# Reading a minibinder interface on SecB

An arginine sits among the prolines near the C-terminus of our target, the preprotein translocase subunit SecB from Eubacteriales. A 66-residue minibinder lays a helix along this tail and pairs its third strand with a target strand.

Target sequence: MIDLEKTMVREIKYVNKLGDNATINLESSIKYDSNYNKKEQQSLGKVFLKVGDEDGKKDFYLSIEFHGVFHVDEDLEADVVSNETYKLLYPHLQAYVSSVTALSGIPPLRLPSFQ

Starting binder: MKKLSNVELKYIYNGKEYTVPARFELDSEGKEITIKLQIDELVPSKVAFDLLNQLLDKAEEEIKKQ

This is the structural model for those sequences.
Amino acid sequence: MIDLEKTMVREIKYVNKLGDNATINLESSIKYDSNYNKKEQQSLGKVFLKVGDEDGKKDFYLSIEFHGVFHVDEDLEADVVSNETYKLLYPHLQAYVSSVTALSGIPPLRLPSFQ
Amino acid sequence: MKKLSNVELKYIYNGKEYTVPARFELDSEGKEITIKLQIDELVPSKVAFDLLNQLLDKAEEEIKKQ
């Protein structure tokens, strides 16, 4: 049994400097790190999201470091914990991104599901 | 895995419908996923995010095909 106990946004950077017209050429990346402490029955998941280009000419940029704290009731292998915690945490990131972009005055960005 | 797809997106601006070429490239290794998104024409900025979401939707469809 793996339970998500808490989510945290550790860092967010957002820039929207688009003029009246734009070309769109964006790179989006997602990375996931999982730190499982079997003795404490706890795992810390970290999702790093970037949308846009950090280098130079940033008309649109979104970067988020998003954490989840999990309780792990079972004696599981680290790669199993990593996979399951990512599946549990990712929908929360999707919701956060949709909300923060909508509140910023643009259509909510809908991150794709990785089933 | 690496996949490149060329698509056509549509938007409405000032009562007219436009079609714009776009593409996405998926690159995944383990738990790292990169999606490159390109709309090949200059578009009004007020529709740019709707087009971005259309392109993300198409990328999602491709991911789900396996």
């Amino acid at each position: 049994m793996i339970d998500l106990e808490k989510t945290m946004v550790r860092e967010i950077k957002y820039v929207n400097k688009l003029g009246d017209n734009a070309t769109i050429n964006l790179e989006s990346s997602i990375k996931y790190d999982s730190n499982y402490n079997k003795k404490e029955q706890q795992s810390l998941g970290k999702v790093f999201l970037k949308v846009g280009d950090e280098d130079g000419k940033k008309d649109f940029y979104l970067s988020i470091e998003f954490h989840g704290v999990f309780h792990v009731d079972e004696d599981l292998e680290a790669d199993v914990v990593s996979n399951e915690t990512y599946k549990l945490l990712y929908p929360h990131l999707q919701a956060y991104v949709s909300s923060v972009t909508a509140l910023s005055g643009i259509p909510p960005l809908r991150l794709p599901s990785f089933q | 895995m690496k996949k490149l797809s060329n698509v056509e997106l549509k938007y409405i601006y000032n009562g007219k419908e436009y079609t714009v070429p776009a593409r996405f490239e998926l690159d995944s290794e383990g738990k790292e996923i990169t999606i490159k998104l390109q709309i090949d024409e200059l578009v009004p900025s007020k529709v740019a995010f709707d087009l971005l979401n259309q392109l993300l939707d198409k990328a999602e469809e491709e991911i789900k095909k396996q």

However plausible they look, all the structures and binding effects here are computed, not measured. Each variant is built from the best design so far, called the reference, and compared with it. Substitutions are always in the binder.

## 1. L37->F and F49->Q

Binder L37, in strand 3, pairs its backbone with target L26. In the helix, F49 rests against target L18, F60, I106 and P107. Do these substitutions make a better binder?

Result: No, a far worse one is predicted. The variant finds no reliable pose. Putting polar glutamine into a hydrophobic cluster is the likely cause, though neither substitution is tested alone.

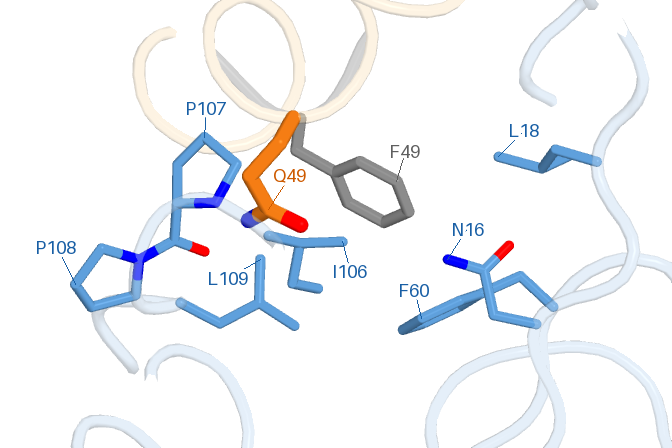
F49->Q, laid onto the reference pose near target L18, F60, I106 and P107, with the old side chain gray, the new one orange and target residues blue. Dashes in these pictures mark polar contacts in a single prediction; the description keeps to bonds found in a majority of the models.

## 2. I35->Y and P44->H

Strand residue I35 makes backbone hydrogen bonds with target S28, while loop residue P44 grazes target D20 and N21. Does binding get worse or better?

Result: Much worse, by prediction. Y35 adds packing on target S28 and P112, and H44 bonds to target N21, but binder I33 loses target F114. A rigid ring may crowd the interface, or the loop may miss proline's stiffness.

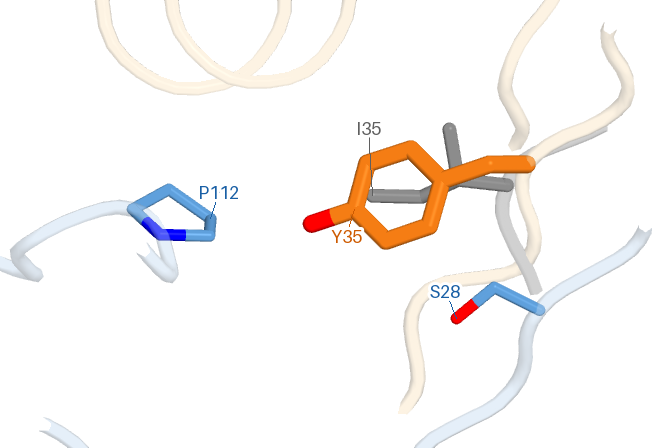
I35->Y beside target S28 and P112.

## 3. K31->D and E41->N

Binder K31, in a loop, touches target Y32 and S82 and hydrogen-bonds to target N83. E41 only brushes target A22 and T23. Is this variant a gain or a loss?

Result: Seemingly neither; the prediction is a wash. D31 trades the old contacts for packing on target K31 and backbone pairing with target Y32, which may compensate. N41 stays peripheral.

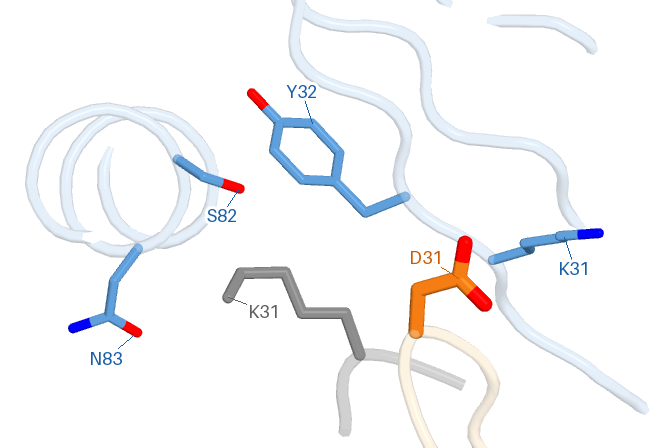
K31->D with target K31, Y32, S82 and N83.

## 4. L52->Q

Helix residue L52 lies against target L26 and L109. Is the glutamine variant a stronger binder than the reference?

Result: No, it is predicted to be equivalent. Q52 touches both leucines, although binder N53 loses its packing on target L109. Glutamine's methylene groups may supply enough nonpolar surface here.

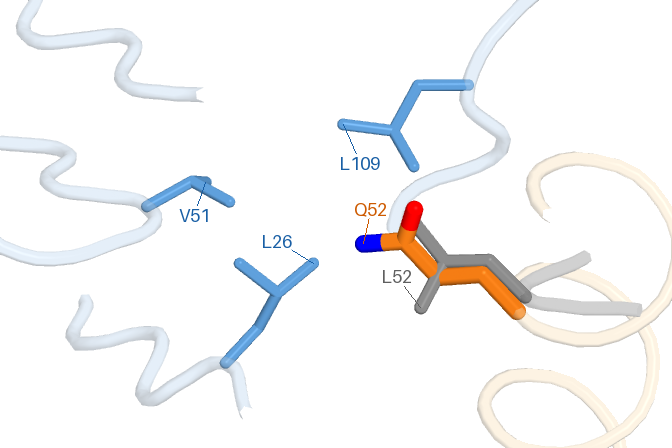
L52->Q among target L26, V51 and L109.

## 5. E41->N

The loop substitution at E41, on the fringe of target A22 and T23, now comes alone. Does it make the binder stick better?

Result: No, predicted binding stays roughly where it was. N41 is just as marginal, so the charge seems unimportant. This also suggests that K31->D is close to neutral in variant 3.

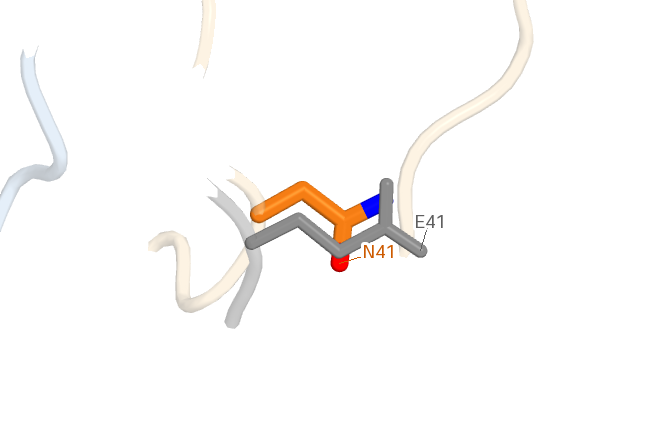
E41->N, with no target residue close enough to draw.

## 6. V43->K and I63->H

Loop residue V43 pairs its backbone with target A22, and I63, near the helix end, leans on target F114. Will this variant engage the target more strongly?

Result: No, about as strongly in the model. K43 keeps the pairing, while H63 packs on target F114 and bonds to its backbone. Small gains and losses elsewhere may cancel.

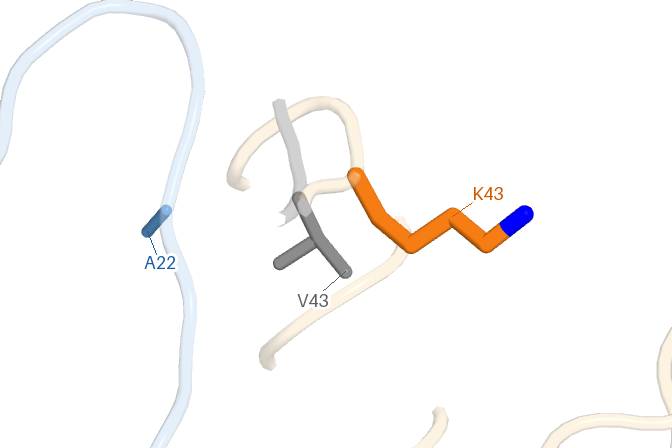
V43->K next to target A22.

## 7. K31->Y and E60->H

Binder K31 contacts target Y32, S82 and N83. Helix residue E60 packs on target P112 and S113, hydrogen-bonding to the serine's side chain and backbone. Do two rings here make a better binder?

Result: No, the model gives a far worse one. Y31 reaches target Y86, and H60 abandons target S113 for Y86, Y90 and F114 while still touching P112. The lost serine bonds may be costly, but the tyrosine could share the blame.

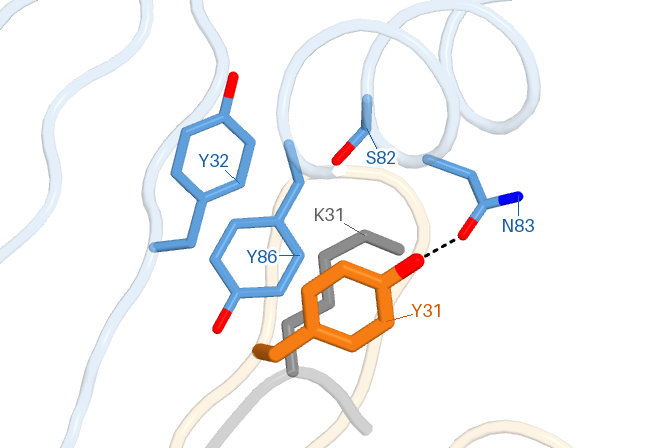
K31->Y with target Y32, S82, N83 and Y86.

## 8. K36->G and I63->V

Strand residue K36 lies against target E27, and I63 against target F114. Does shortening both make binding worse or better?

Result: Worse, the model says. G36 loses target E27, while V63 still reaches target F114. Glycine removes a charge that complements the glutamate and tends to loosen strands, making it the likelier culprit.

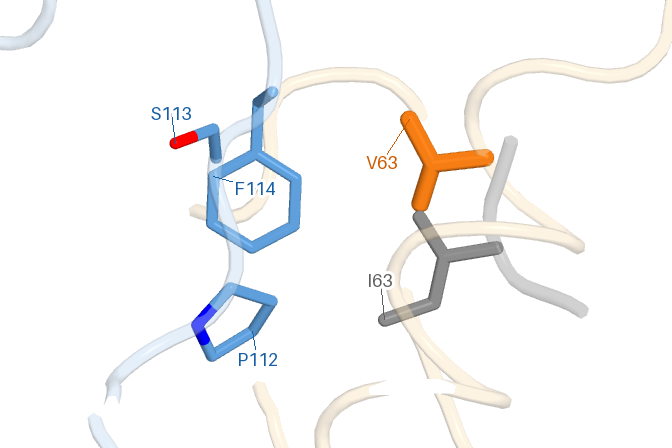
I63->V beside target P112, S113 and F114.

## 9. I39->L

At the end of strand 3, I39 pairs with and packs on target I24. Is its isomer a gain or a loss?

Result: A predicted loss. L39 keeps both interactions and adds a backbone bond to target T23, so contacts do not explain it. Perhaps this position prefers a β-branched residue, one that forks next to the backbone and favors strand geometry.

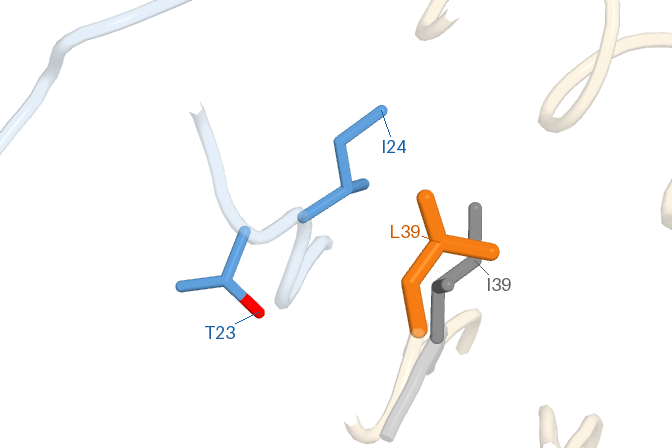
I39->L beside target T23 and I24.

## 10. N6->E

N6, in strand 1, has no lasting contact with the target. Is the glutamate variant stronger than the reference?

Result: No, the two are computed to be equivalent. E6 also stays clear of the target, so its charge presumably has little to act on.

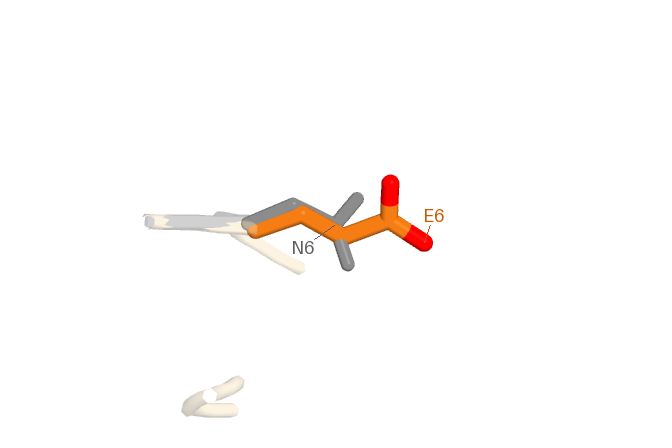
N6->E, with no target residue within drawing range.

## 11. K36->M and L42->F

Binder K36 touches target E27, and loop residue L42 covers target N21, A22 and T23. Does this more hydrophobic pair stick better?

Result: No, predicted binding is much worse. Both new residues keep their partners, yet binder K31 loses target Y32, S82 and N83. The missing charge or the bulkier ring might shift the strand, but local contacts do not settle which.

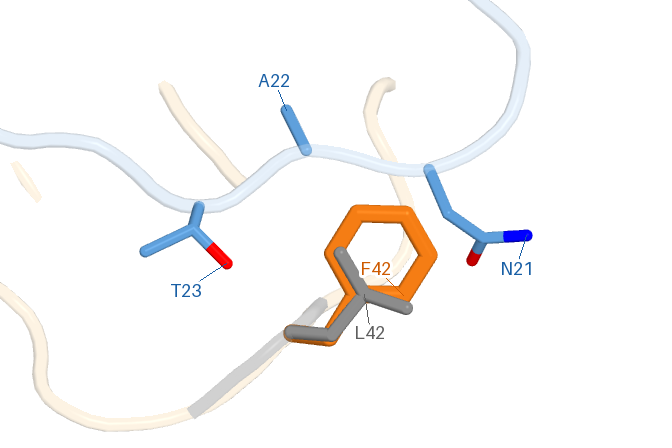
L42->F against target N21, A22 and T23.

## 12. Q38->K and V43->I

Strand residue Q38 skims target I24 and N25, and V43 pairs with target A22. Will these substitutions let the binder engage more strongly?

Result: No, less strongly, as modelled. K38 packs on target N25 and I43 keeps its pairing, but binder L42 slips off target T23 and binder T34 off target E27. Either substitution could be nudging the strand or loop.

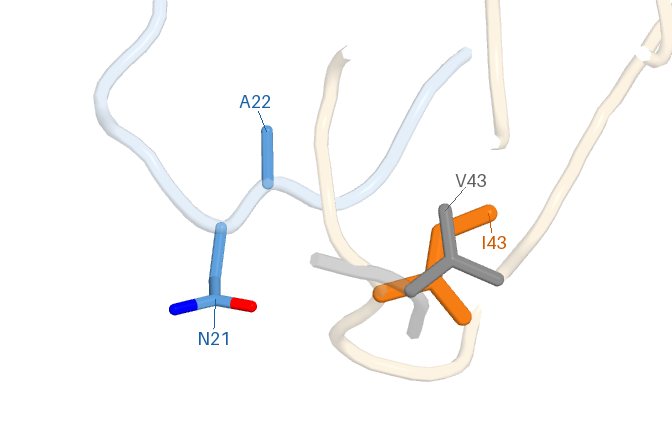
V43->I near target N21 and A22.

## 13. L37->F and A59->V

L37 pairs with target L26, while helix residue A59 makes no consistent target contact. Does enlarging both make a better binder?

Result: Yes, by prediction, and this variant becomes the reference. F37 keeps the pairing and V59 just reaches target P112. Either may fill space between the binder and the target's nonpolar surface. Since F37 is tolerated here, F49->Q looks more responsible for variant 1.

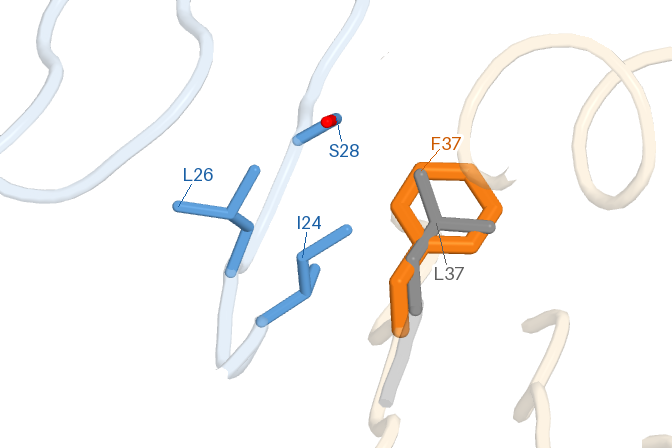
L37->F with target I24, L26 and S28.

## 14. S45->K and Q54->K

At the start of the helix, S45 hydrogen-bonds to the backbone of target G19, D20 and N21. Q54, farther along, has no regular target partner. Do two lysines make binding worse or better?

Result: Worse, according to the prediction. K45 keeps target D20 and reaches L18 and I106, but gives up the bonds to G19 and N21. K54 stays out of contact. A small hydroxyl probably suits this target loop better than a long chain.

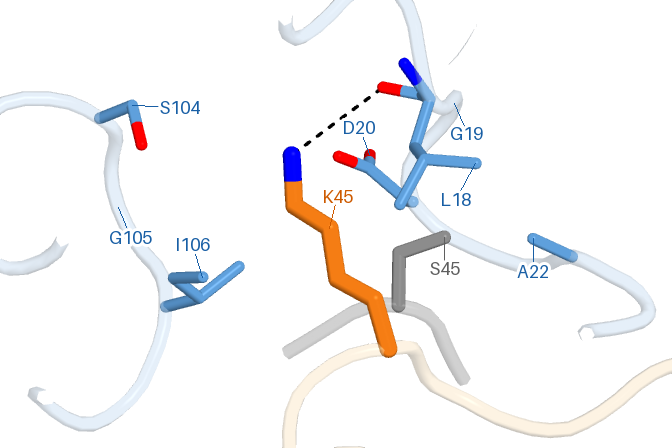
S45->K near target L18, G19, D20, A22 and I106.

## 15. K31->G and K64->M

In this reference, binder K31 pairs with target Y32 and contacts target S82, N83 and Y86. Helix residue K64 hardly reaches target S113 and Q115. Is the variant a gain or a loss?

Result: The model calls it a loss. M64 packs on both tail residues, but G31 retains only glancing contacts. With aspartate tolerated earlier, the likely problem is a stripped, more flexible loop rather than the missing positive charge.

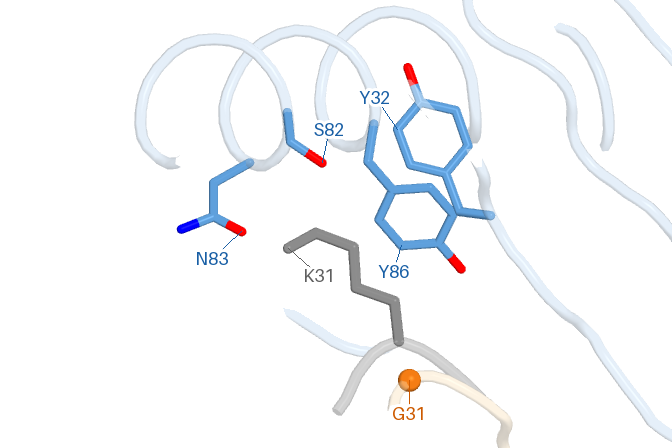
K31->G with target Y32, S82, N83 and Y86.

## 16. I35->M

I35 meets target S28 through backbone pairing. Is the methionine variant a stronger binder than the reference?

Result: Yes, it is predicted to be stronger and becomes the reference. M35 adds packing on target S28, binder I33 settles against target I30, and binder K36 forms a salt bridge with target E27. A flexible chain may fit where variant 2's tyrosine is awkward.

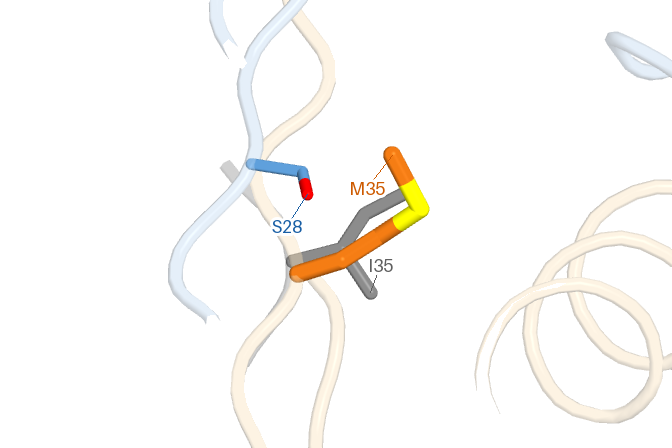
I35->M beside target S28.

## 17. Q38->V

Q38 now rests on target N25. Does valine make the binder stick better?

Result: No, computed binding hardly moves. V38 touches the same asparagine, suggesting that this contact does not need glutamine's amide.

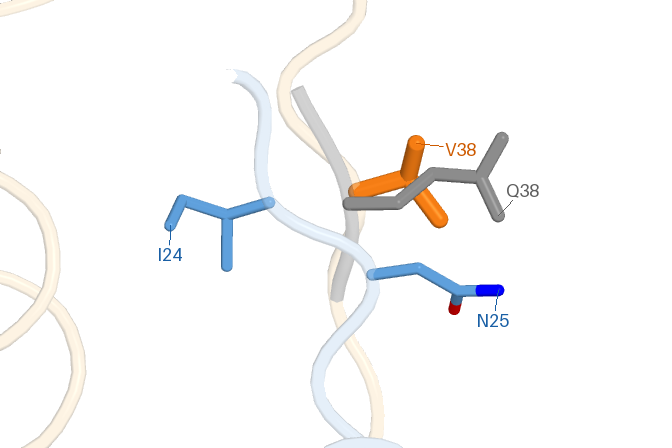
Q38->V near target I24 and N25.

## 18. I39->V and A48->V

Strand residue I39 and helix residue A48 both pack on target I24, and I39 also pairs with its backbone. Will two valines engage the target more strongly?

Result: Yes, more strongly in the model, and both carry forward. The contacts with target I24 persist. One side chain shrinks as the other grows, perhaps improving their joint fit, and V39 retains the β-branching that leucine lacks. Neither can be credited alone.

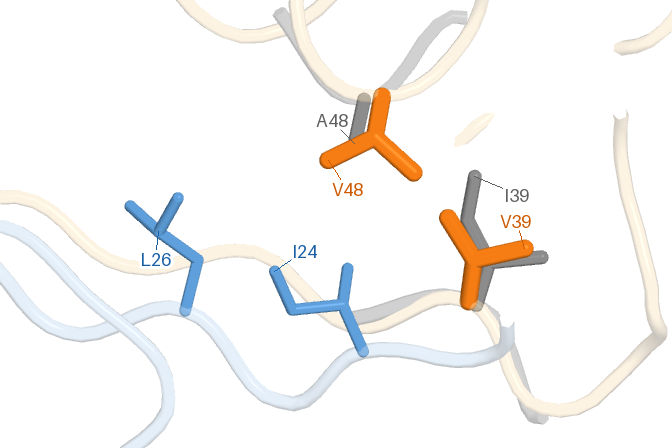
I39->V and A48->V with target I24 and L26.

## 19. V43->T

V43 pairs with target A22 from the binder's loop. Does threonine, similar in shape but carrying a hydroxyl, make a better binder?

Result: No, a far worse one is expected. The pairing survives, but binder L42 loses its packing on target N21, A22 and T23 as new backbone bonds form. The hydroxyl may rearrange the loop. Polarity alone is a poor explanation, given the lysine tolerated in variant 6.

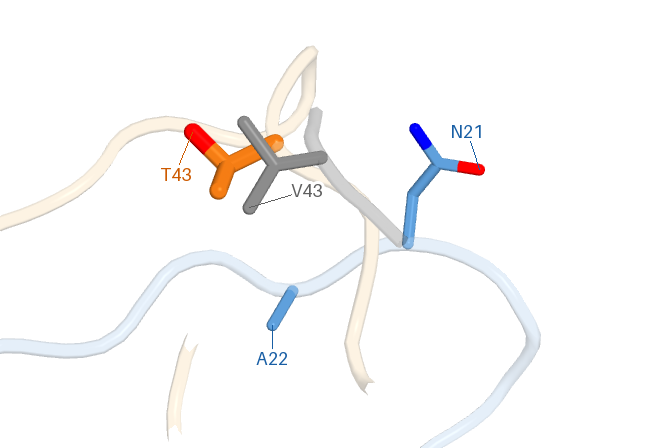
V43->T near target N21 and A22.

## The best design

Variant 18 is the overall best, carrying I35->M, L37->F, I39->V, A48->V and A59->V. It has a confidently modelled interface and is predicted to bind far better than the start.

Final binder: MKKLSNVELKYIYNGKEYTVPARFELDSEGKEITMKFQVDELVPSKVVFDLLNQLLDKVEEEIKKQ

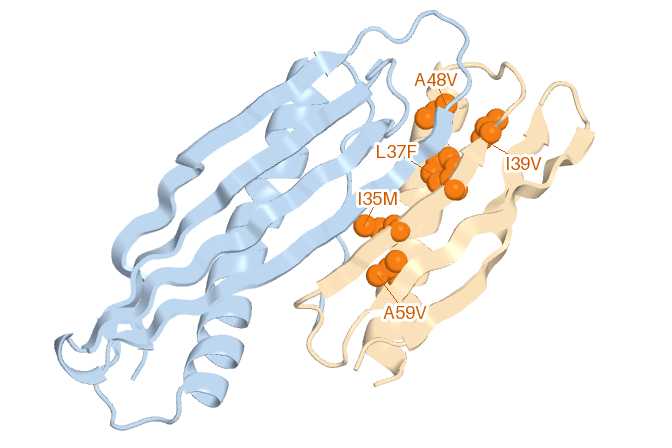
The final complex, with the target pale blue, the binder pale orange and side chains that differ from the start as orange spheres.

## What this target wants

The predictions favor an unbroken pairing of binder positions 33, 35, 37 and 39 with target I30, S28, L26 and I24. Flexible methionine suits 35 and a β-branched residue suits 39. Phenylalanine at 37 and valines at 48 and 59 add nonpolar bulk, though each succeeds only as part of a pair.

Along the helix, the favored design keeps aromatic F49 in the hydrophobic cluster, with I63 on target F114. Polar residues appear to position it: small S45 at target G19 and D20, E60 at target S113, and N53 and D57, both untested, at target R110. Binder K36 complements target E27, and L42 and V43 hold the loop against target N21 to T23. Positions 6, 41 and 52 accept the substitutions tried, as does 38 with valine.

The predictions argue against leucine at 39 and threonine at 43. Less certainly, because they come in pairs, they also discourage glycine at 31 or 36, rings at 31, 35, 42 or 60, lysine at 45 and glutamine at 49. On this target, extra contacts alone are a poor guide to predicted binding.